Mutating a minibinder against diamine N-acetyltransferase

Our target is a diamine N-acetyltransferase from Bacteroidota, possibly a single domain of it: MNITLRNAQKQDIPQIIELIKELALYEKALEQVSITPEELERDGFCEHPLFWIILAEHKNEIIGMSFYYIRYSTWKGKCLYLEDIIVKETYRRMGIGKLLFDATIEEAKKIDAALLTWQVLEWNTPAIHFYEKYKASFDPEWLNGKLTKEQIKHFNK

We start from this 63-residue minibinder: GPEDYELMEKMVDLIEEESSKIEDPKDRAKYFEEMMEVADKTEDPELREAFKDELIDVFLVRL

In silico complex, binder last:
């Protein structure tokens, strides 16, 4: 099987969105996907990108991706934050997740990141077992806070 | 031996097929844990780790 890794370009956006939606459908959460092709192009394929994507490709088909960006820690400095690794369902059992994660570690090395950091759902035990093979540590004490767009919009001091 | 790996692969194939019938992601993760417990009963350490690695790969859709 000839699998190549490469950086995404804006022409890849249709297949990237297809992969994101395929995962969301698999997880019964398709309605939660609100991003648009225009947003991805504006935010990621511009002079100052907000994110980067490594693609796994087989015969001109995108079969997986690693989606990451830079986070800055006031204690540790520059960190690489892994937002998602997605592997196409029909390409499981081919080690694509490992290829993408290893490539993401290499990116962290290239930028001299203080950490490669991510979140994983507590019930996503296959991913947790995968990460444990790399001796990753998890810190469950931190709560993820959020205010929605509507809450922000209607904020009144 | 080689026939043990062949049996393991057959078991992984069946587990993959059964997992595809489970619609709720949390229920799939629970099934994964049950199958990891089955794999842990393998006495040969090398075969046990291969079995566990295969199971992880079957269930790994999102990292």
């Amino acid at each position: 099987m000839n699998i190549t890794l490469r950086n995404a370009q804006k022409q890849d956006i249709p297949q990237i969105i297809e992969l994101i939606k395929e995962l969301a459908l698999y997880e019964k959460a398709l309605e939660q996907v609100s991003i648009t092709p225009e947003e991805l192009e504006r935010d990621g394929f511009c002079e100052h990108p907000l994110f980067w994507i490594i693609l796994a490709e087989h015969k001109n088909e995108i079969i997986g991706m690693s989606f990451y960006y830079i986070r800055y820690s006031t204690w540790k400095g520059k960190c690489l934050y892994l937002e998602d690794i997605i592997v196409k369902e029909t390409y499981r059992r081919m080690g694509i997740g490992k290829l993408l994660f290893d490539a993401t570690i290499e990116e962290a090395k290239k930028i001299d990141a203080a950490l490669l950091t991510w979140q994983v759902l507590e019930w996503n035990t296959p991913a947790i077992h995968f990460y444990e093979k790399y001796k990753a540590s998890f810190d469950p004490e931190w709560l993820n806070g959020k205010l929605t767009k509507e809450q922000i919009k209607h904020f009144n001091k | 031996g080689p026939e043990d790996y062949e049996l393991m692969e057959k078991m992984v194939d069946l587990i993959e097929e059964e997992s595809s019938k489970i619609e709720d992601p949390k229920d799939r993760a629970k099934y994964f844990e049950e199958m990891m417990e089955v794999a842990d009963k393998t006495e040969d350490p090398e075969l046990r780790e291969a079995f566990k690695d295969e199971l992880i790969d079957v269930f790994l859709v999102r990292l």

Let's look at the site. The binder's first and third helices meet a target loop carrying Arg92 and Arg93. Its second helix lies against the target's Tyr26, Trp123 and the helix running from Thr125 to Lys133. Its C-terminal tail reaches the target strand at Ile85 and Val87.

The structures are models, so every effect on binding is computed rather than measured. Each trial is compared with the best design so far, which we call the reference.

Trial 1. We begin in the tail with Val61Ile. The valine rests against the target's Tyr26 and Arg92 and makes a backbone hydrogen bond with Val87. It would seem that Val61Ile leaves predicted affinity higher, so this becomes the reference. Isoleucine keeps those contacts and also reaches the target's Glu89, while binder Glu16 and Ser20 engage Arg92. Binder Asp57 and Leu63 each give up a contact, but the extra carbon probably improves the fit overall.

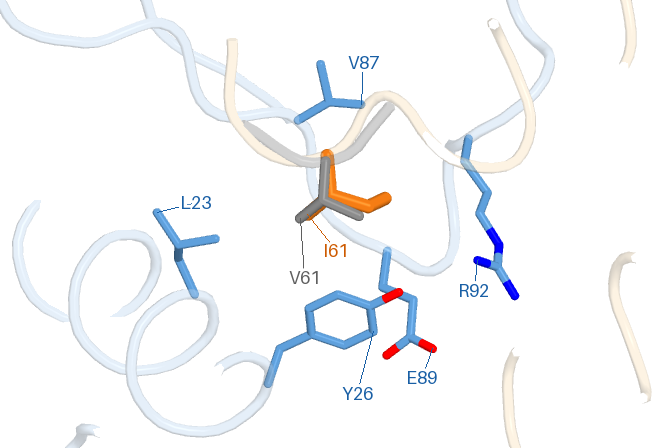
Val61Ile near the target's Tyr26, Val87, Glu89 and Arg92, with the old side chain gray, the new one orange and target residues blue. Throughout, dashed lines are the polar contacts of just the one model drawn; the text follows the consensus of the predictions, so the two can differ.

Trial 2. Ala29Ser changes a second-helix residue that touches the target's Trp123. Against the reference, modeled binding is equivalent, and we keep alanine. Serine holds the contact and adds a hydrogen bond to the Trp123 backbone, which may only repay the cost of taking its hydroxyl out of water.

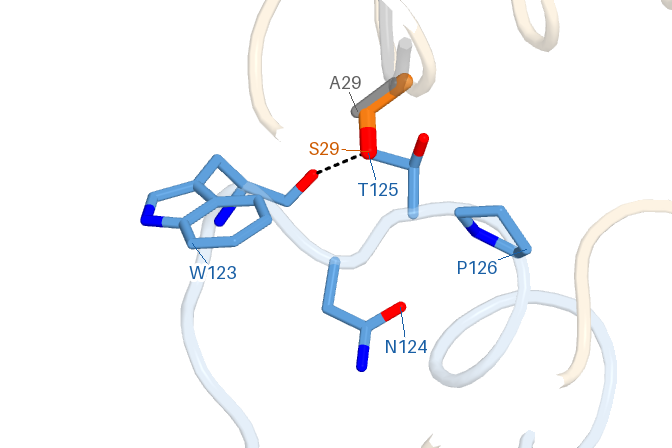
Ala29Ser beside the target's Trp123, Asn124 and Thr125.

Trial 3. Back in the tail, Leu60Met replaces a leucine lying on the target's Ala127 and Phe130. With this mutation, the predicted association seems to deteriorate, so leucine stays. Methionine touches the same residues. Binder Asp57 and Leu63 recover their earlier contacts, but hydrogen bonds from binder Ser20 to target Arg92 and from Leu63 to target Tyr131 disappear. Perhaps the more flexible side chain seats the tail less well.

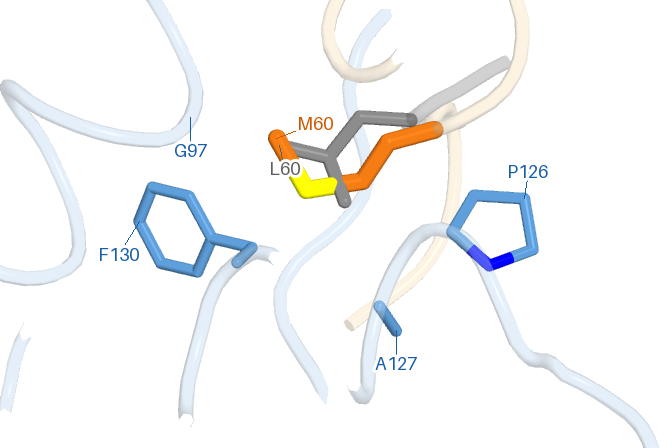
Leu60Met with the target's Pro126, Ala127 and Phe130.

Trial 4. Leu63Glu alters the binder's last residue. The leucine nestles against the target's Ile85, Gly97 and Phe130, and its backbone hydrogen-bonds to Ile85 and Tyr131. It would seem that Leu63Glu leaves computed affinity far lower, and we discard it. Glutamate keeps the backbone bonds but packs only against Tyr131, and binder Glu16 and Ser20 let go of the target's Arg92. A charged side chain is probably costly in this largely nonpolar pocket.

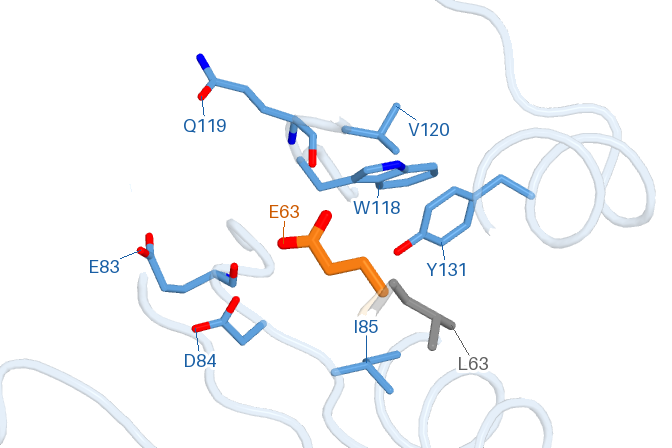
Leu63Glu among the target's Asp84, Ile85, Trp118 and Tyr131.

Trial 5. Glu23Lys reverses a charge in the loop after the binder's first helix, where glutamate forms a salt bridge with the target's Lys28. Set beside the reference, it is predicted to be equivalent, so glutamate remains. The lysine only grazes the target's Tyr26 and Lys28, suggesting that the bridge contributes little.

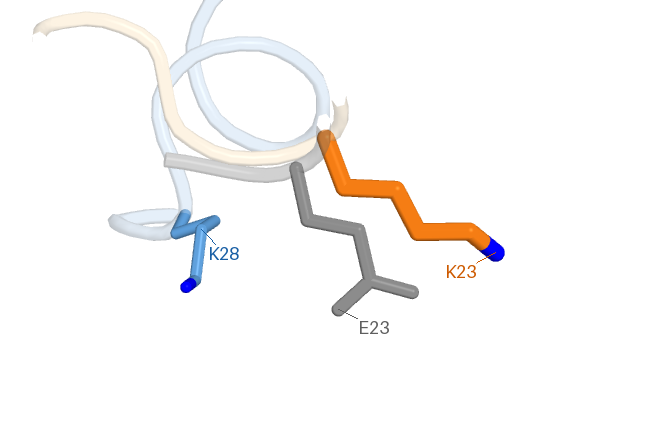
Glu23Lys and the target's Lys28.

Trial 6. Phe32Gln replaces a second-helix ring that covers the target's Thr125, Pro126 and His129. With Phe32Gln, the modeled association seems to deteriorate sharply, and we keep phenylalanine. The model cannot place this variant reliably, so we have no new contacts to read. A polar amide is presumably a poor substitute for a broad nonpolar face.

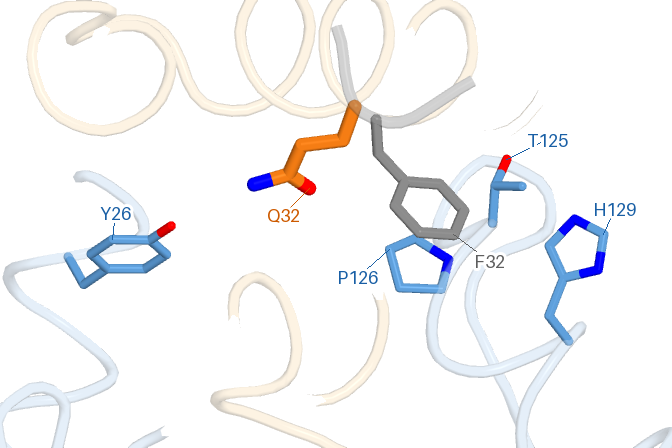
Phe32Gln near the target's Thr125, Pro126 and His129.

Trial 7. Leu63Ala shortens the terminal leucine, which sits among the target's Ile85, Gly97 and Phe130. It would seem that this leaves predicted affinity higher, and it becomes the reference. Alanine retains the backbone bond to Ile85 and touches Ile85 and Tyr131, but loses Gly97, Phe130 and the hydrogen bond to Tyr131. Contacts alone don't explain the gain; a small side chain may let the tail settle with less strain.

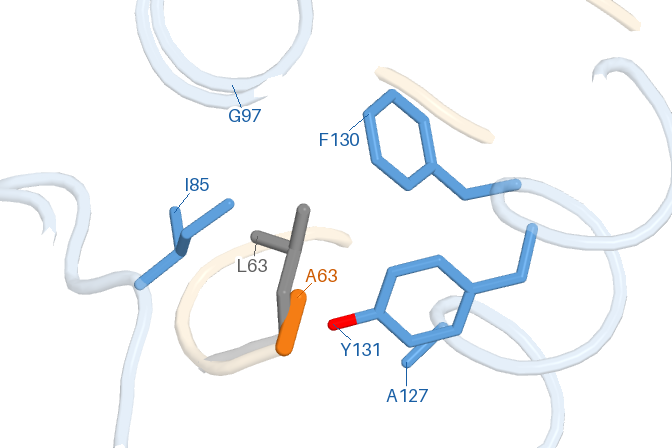
Leu63Ala with the target's Ile85, Gly97, Phe130 and Tyr131.

Trial 8. Glu33Ile changes a second-helix glutamate that leans on the target's Thr125 and hydrogen-bonds to it and to His129. Versus the reference, expected binding is about equal, and the mutation is not kept. Isoleucine only packs against Thr125, so those hydrogen bonds look dispensable.

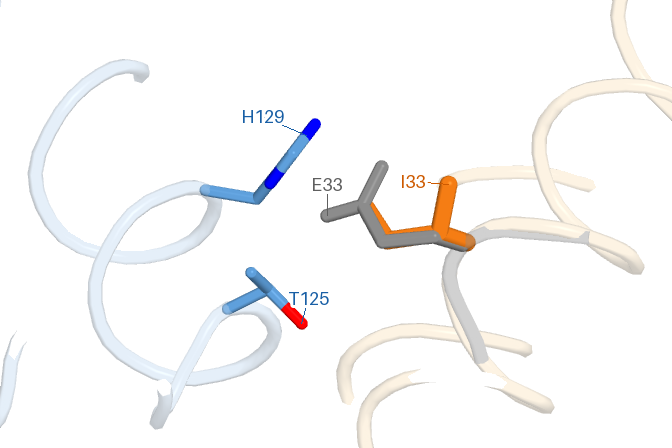
Glu33Ile beside the target's Thr125 and His129.

Trial 9. In the first helix, Glu9Tyr replaces a salt-bridge partner of the target's Arg93. With Glu9Tyr, the computed association seems to hold, and the reference is unchanged. Tyrosine hardly reaches the arginine, but other binder acids surround it and may make this one redundant.

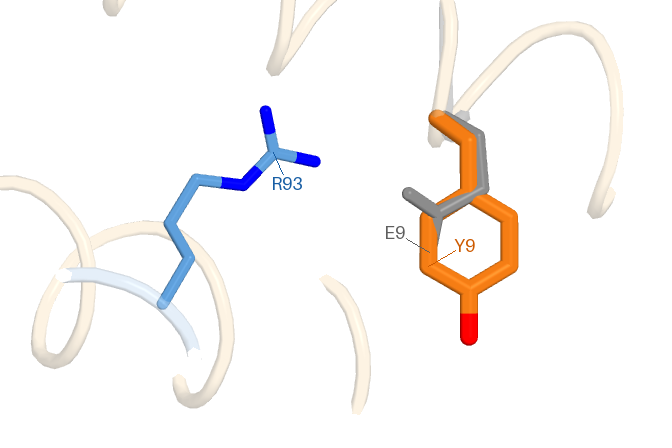
Glu9Tyr and the target's Arg93.

Trial 10. Ala63Met lengthens the terminal residue, which now touches the target's Ile85 and Tyr131. It would seem that Ala63Met leaves modeled affinity lower, so alanine stays. Yet methionine adds packing with the target's Gly97, Phe101 and Phe130 and restores the hydrogen bond to Tyr131. Taken with leucine and glutamate, this suggests that the pocket prefers something small and uncharged, even when a larger residue touches more of it.

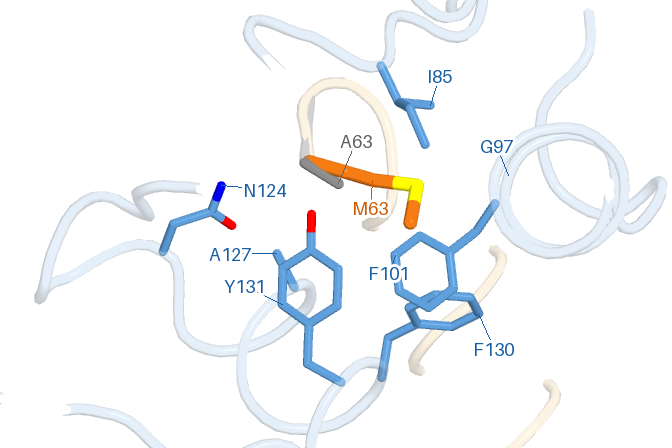
Ala63Met among the target's Ile85, Gly97, Phe101, Phe130 and Tyr131.

Trial 11. Phe32Ser returns to the ring over the target's Thr125, Pro126 and His129. Compared with the reference, predicted binding is weaker, and we retain phenylalanine. Serine just brushes Thr125 and Pro126, and although binder Glu33 now packs against His129, that apparently cannot compensate. Both polar replacements point to a need for nonpolar coverage here.

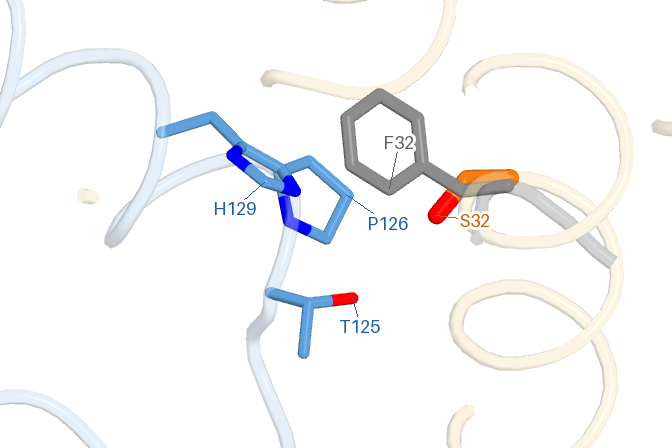
Phe32Ser with the target's Thr125, Pro126 and His129.

Trial 12. Glu33Ser shrinks the glutamate that hydrogen-bonds to the target's Thr125 and His129. With Glu33Ser, the modeled association seems to hold, and we leave the reference alone. Serine bonds only to Thr125, while binder Glu49 gains a salt bridge with the target's Lys133. Neither length nor charge appears essential at position 33.

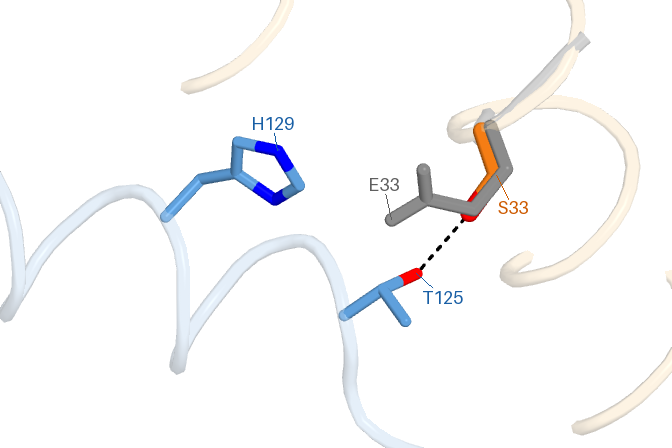
Glu33Ser near the target's Thr125 and His129.

Trial 13. Asp13Thr removes another first-helix charge paired with the target's Arg93. It would seem that Asp13Thr leaves predicted affinity where it was, so aspartate remains. Threonine hydrogen-bonds to the same arginine, and a neutral polar partner seems sufficient.

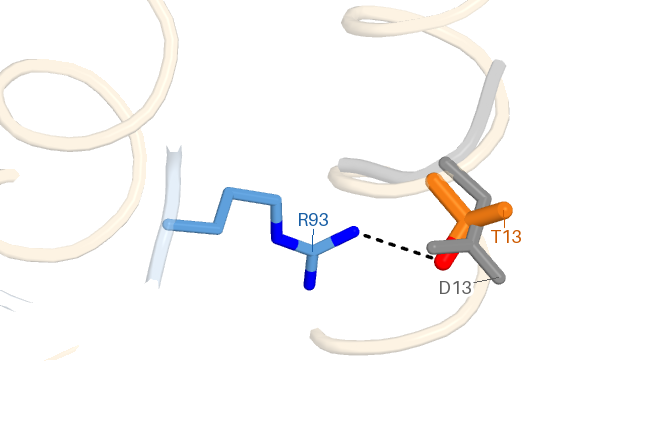
Asp13Thr and the target's Arg93.

Trial 14. Glu23Met revisits the binder loop's salt bridge with the target's Lys28. Against the reference, computed binding is equivalent, and we don't adopt it. Methionine scarcely meets Lys28. Negative, positive and neutral side chains all fare alike here, probably because water screens this contact.

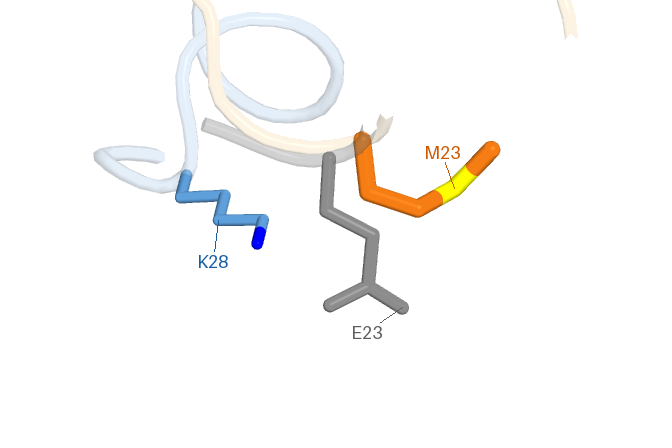
Glu23Met beside the target's Lys28.

Trial 15. Glu33Leu puts leucine in place of the glutamate bonded to the target's Thr125 and His129. With Glu33Leu, the expected association seems to hold, and glutamate stays. Like isoleucine, leucine simply rests on Thr125, which fits a tolerant position at the rim of the interface.

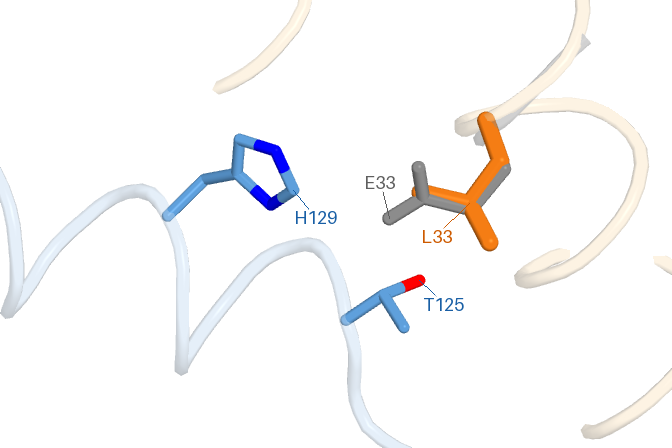
Glu33Leu with the target's Thr125 and His129.

Trial 16. In the third helix, Glu54Lys reverses a charge that pairs with the target's Arg93. It would seem that Glu54Lys leaves modeled affinity unchanged, and we don't carry it forward. Lysine makes no lasting contact with the target. It can probably turn toward solvent while the remaining acids satisfy the arginine.

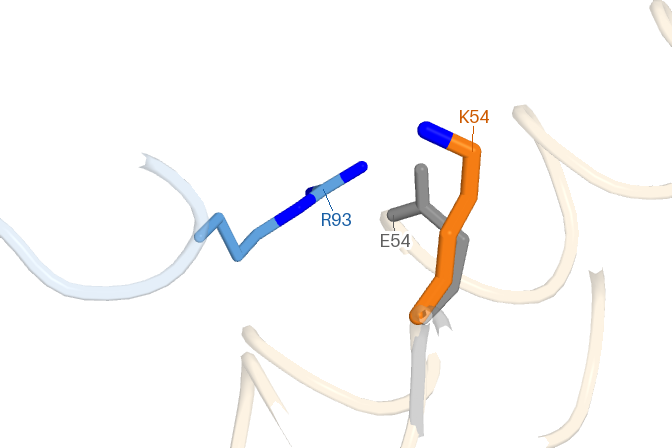
Glu54Lys near the target's Arg93.

Trial 17. Glu16Met changes a first-helix glutamate that packs against the target's Arg92 and Arg93 and forms salt bridges with both. Versus the reference, predicted binding is stronger, and we adopt it. Methionine gives up the bridges but keeps the packing, and may suit the arginines' hydrocarbon stems better. Elsewhere, binder Pro25 reaches the target's Tyr26, and binder Arg28 pairs with Glu89, though it nears the like-charged Arg92 and loses its bond to the Tyr26 backbone. Binder Glu23 also releases the target's Lys28, so the gain may partly reflect this wider shift.

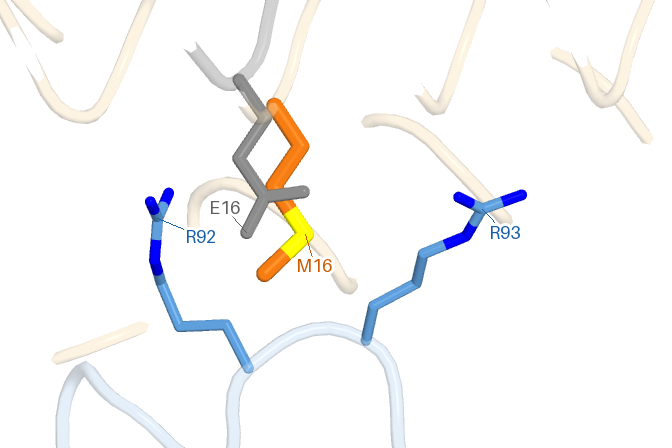
Glu16Met against the target's Arg92 and Arg93.

The best design overall is Val61Ile/Leu63Ala/Glu16Met, predicted to bind far better than the start, with a confidently modeled interface: GPEDYELMEKMVDLIMEESSKIEDPKDRAKYFEEMMEVADKTEDPELREAFKDELIDVFLIRA

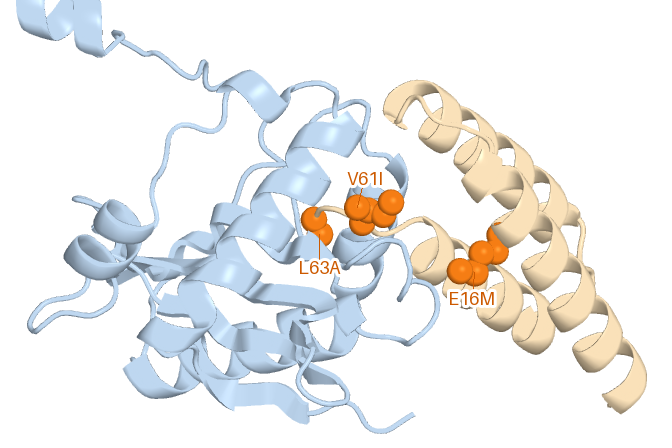
The final complex, with the target pale blue, the binder pale orange and the side chains that differ from the start as orange spheres.

So what does this target want? The predictions favor a tail held by backbone hydrogen bonds to the target's Ile85 and Val87, with closely fitted nonpolar side chains: leucine at binder position 60, isoleucine at 61 and a small alanine at 63. They also favor phenylalanine at 32, covering the target's Thr125, Pro126 and His129, and methionine at 16, lying along Arg92 and Arg93. Binder Asp57 and Arg62 make extensive polar contacts, but their importance is untested.

Binder positions 9, 13, 23, 29, 33 and 54 tolerate the mutations tried, taken singly, so individual salt bridges and hydrogen bonds there seem to matter little. The predictions argue against a polar residue at 32, methionine at 60, and bulk or, above all, a negatively charged side chain at 63.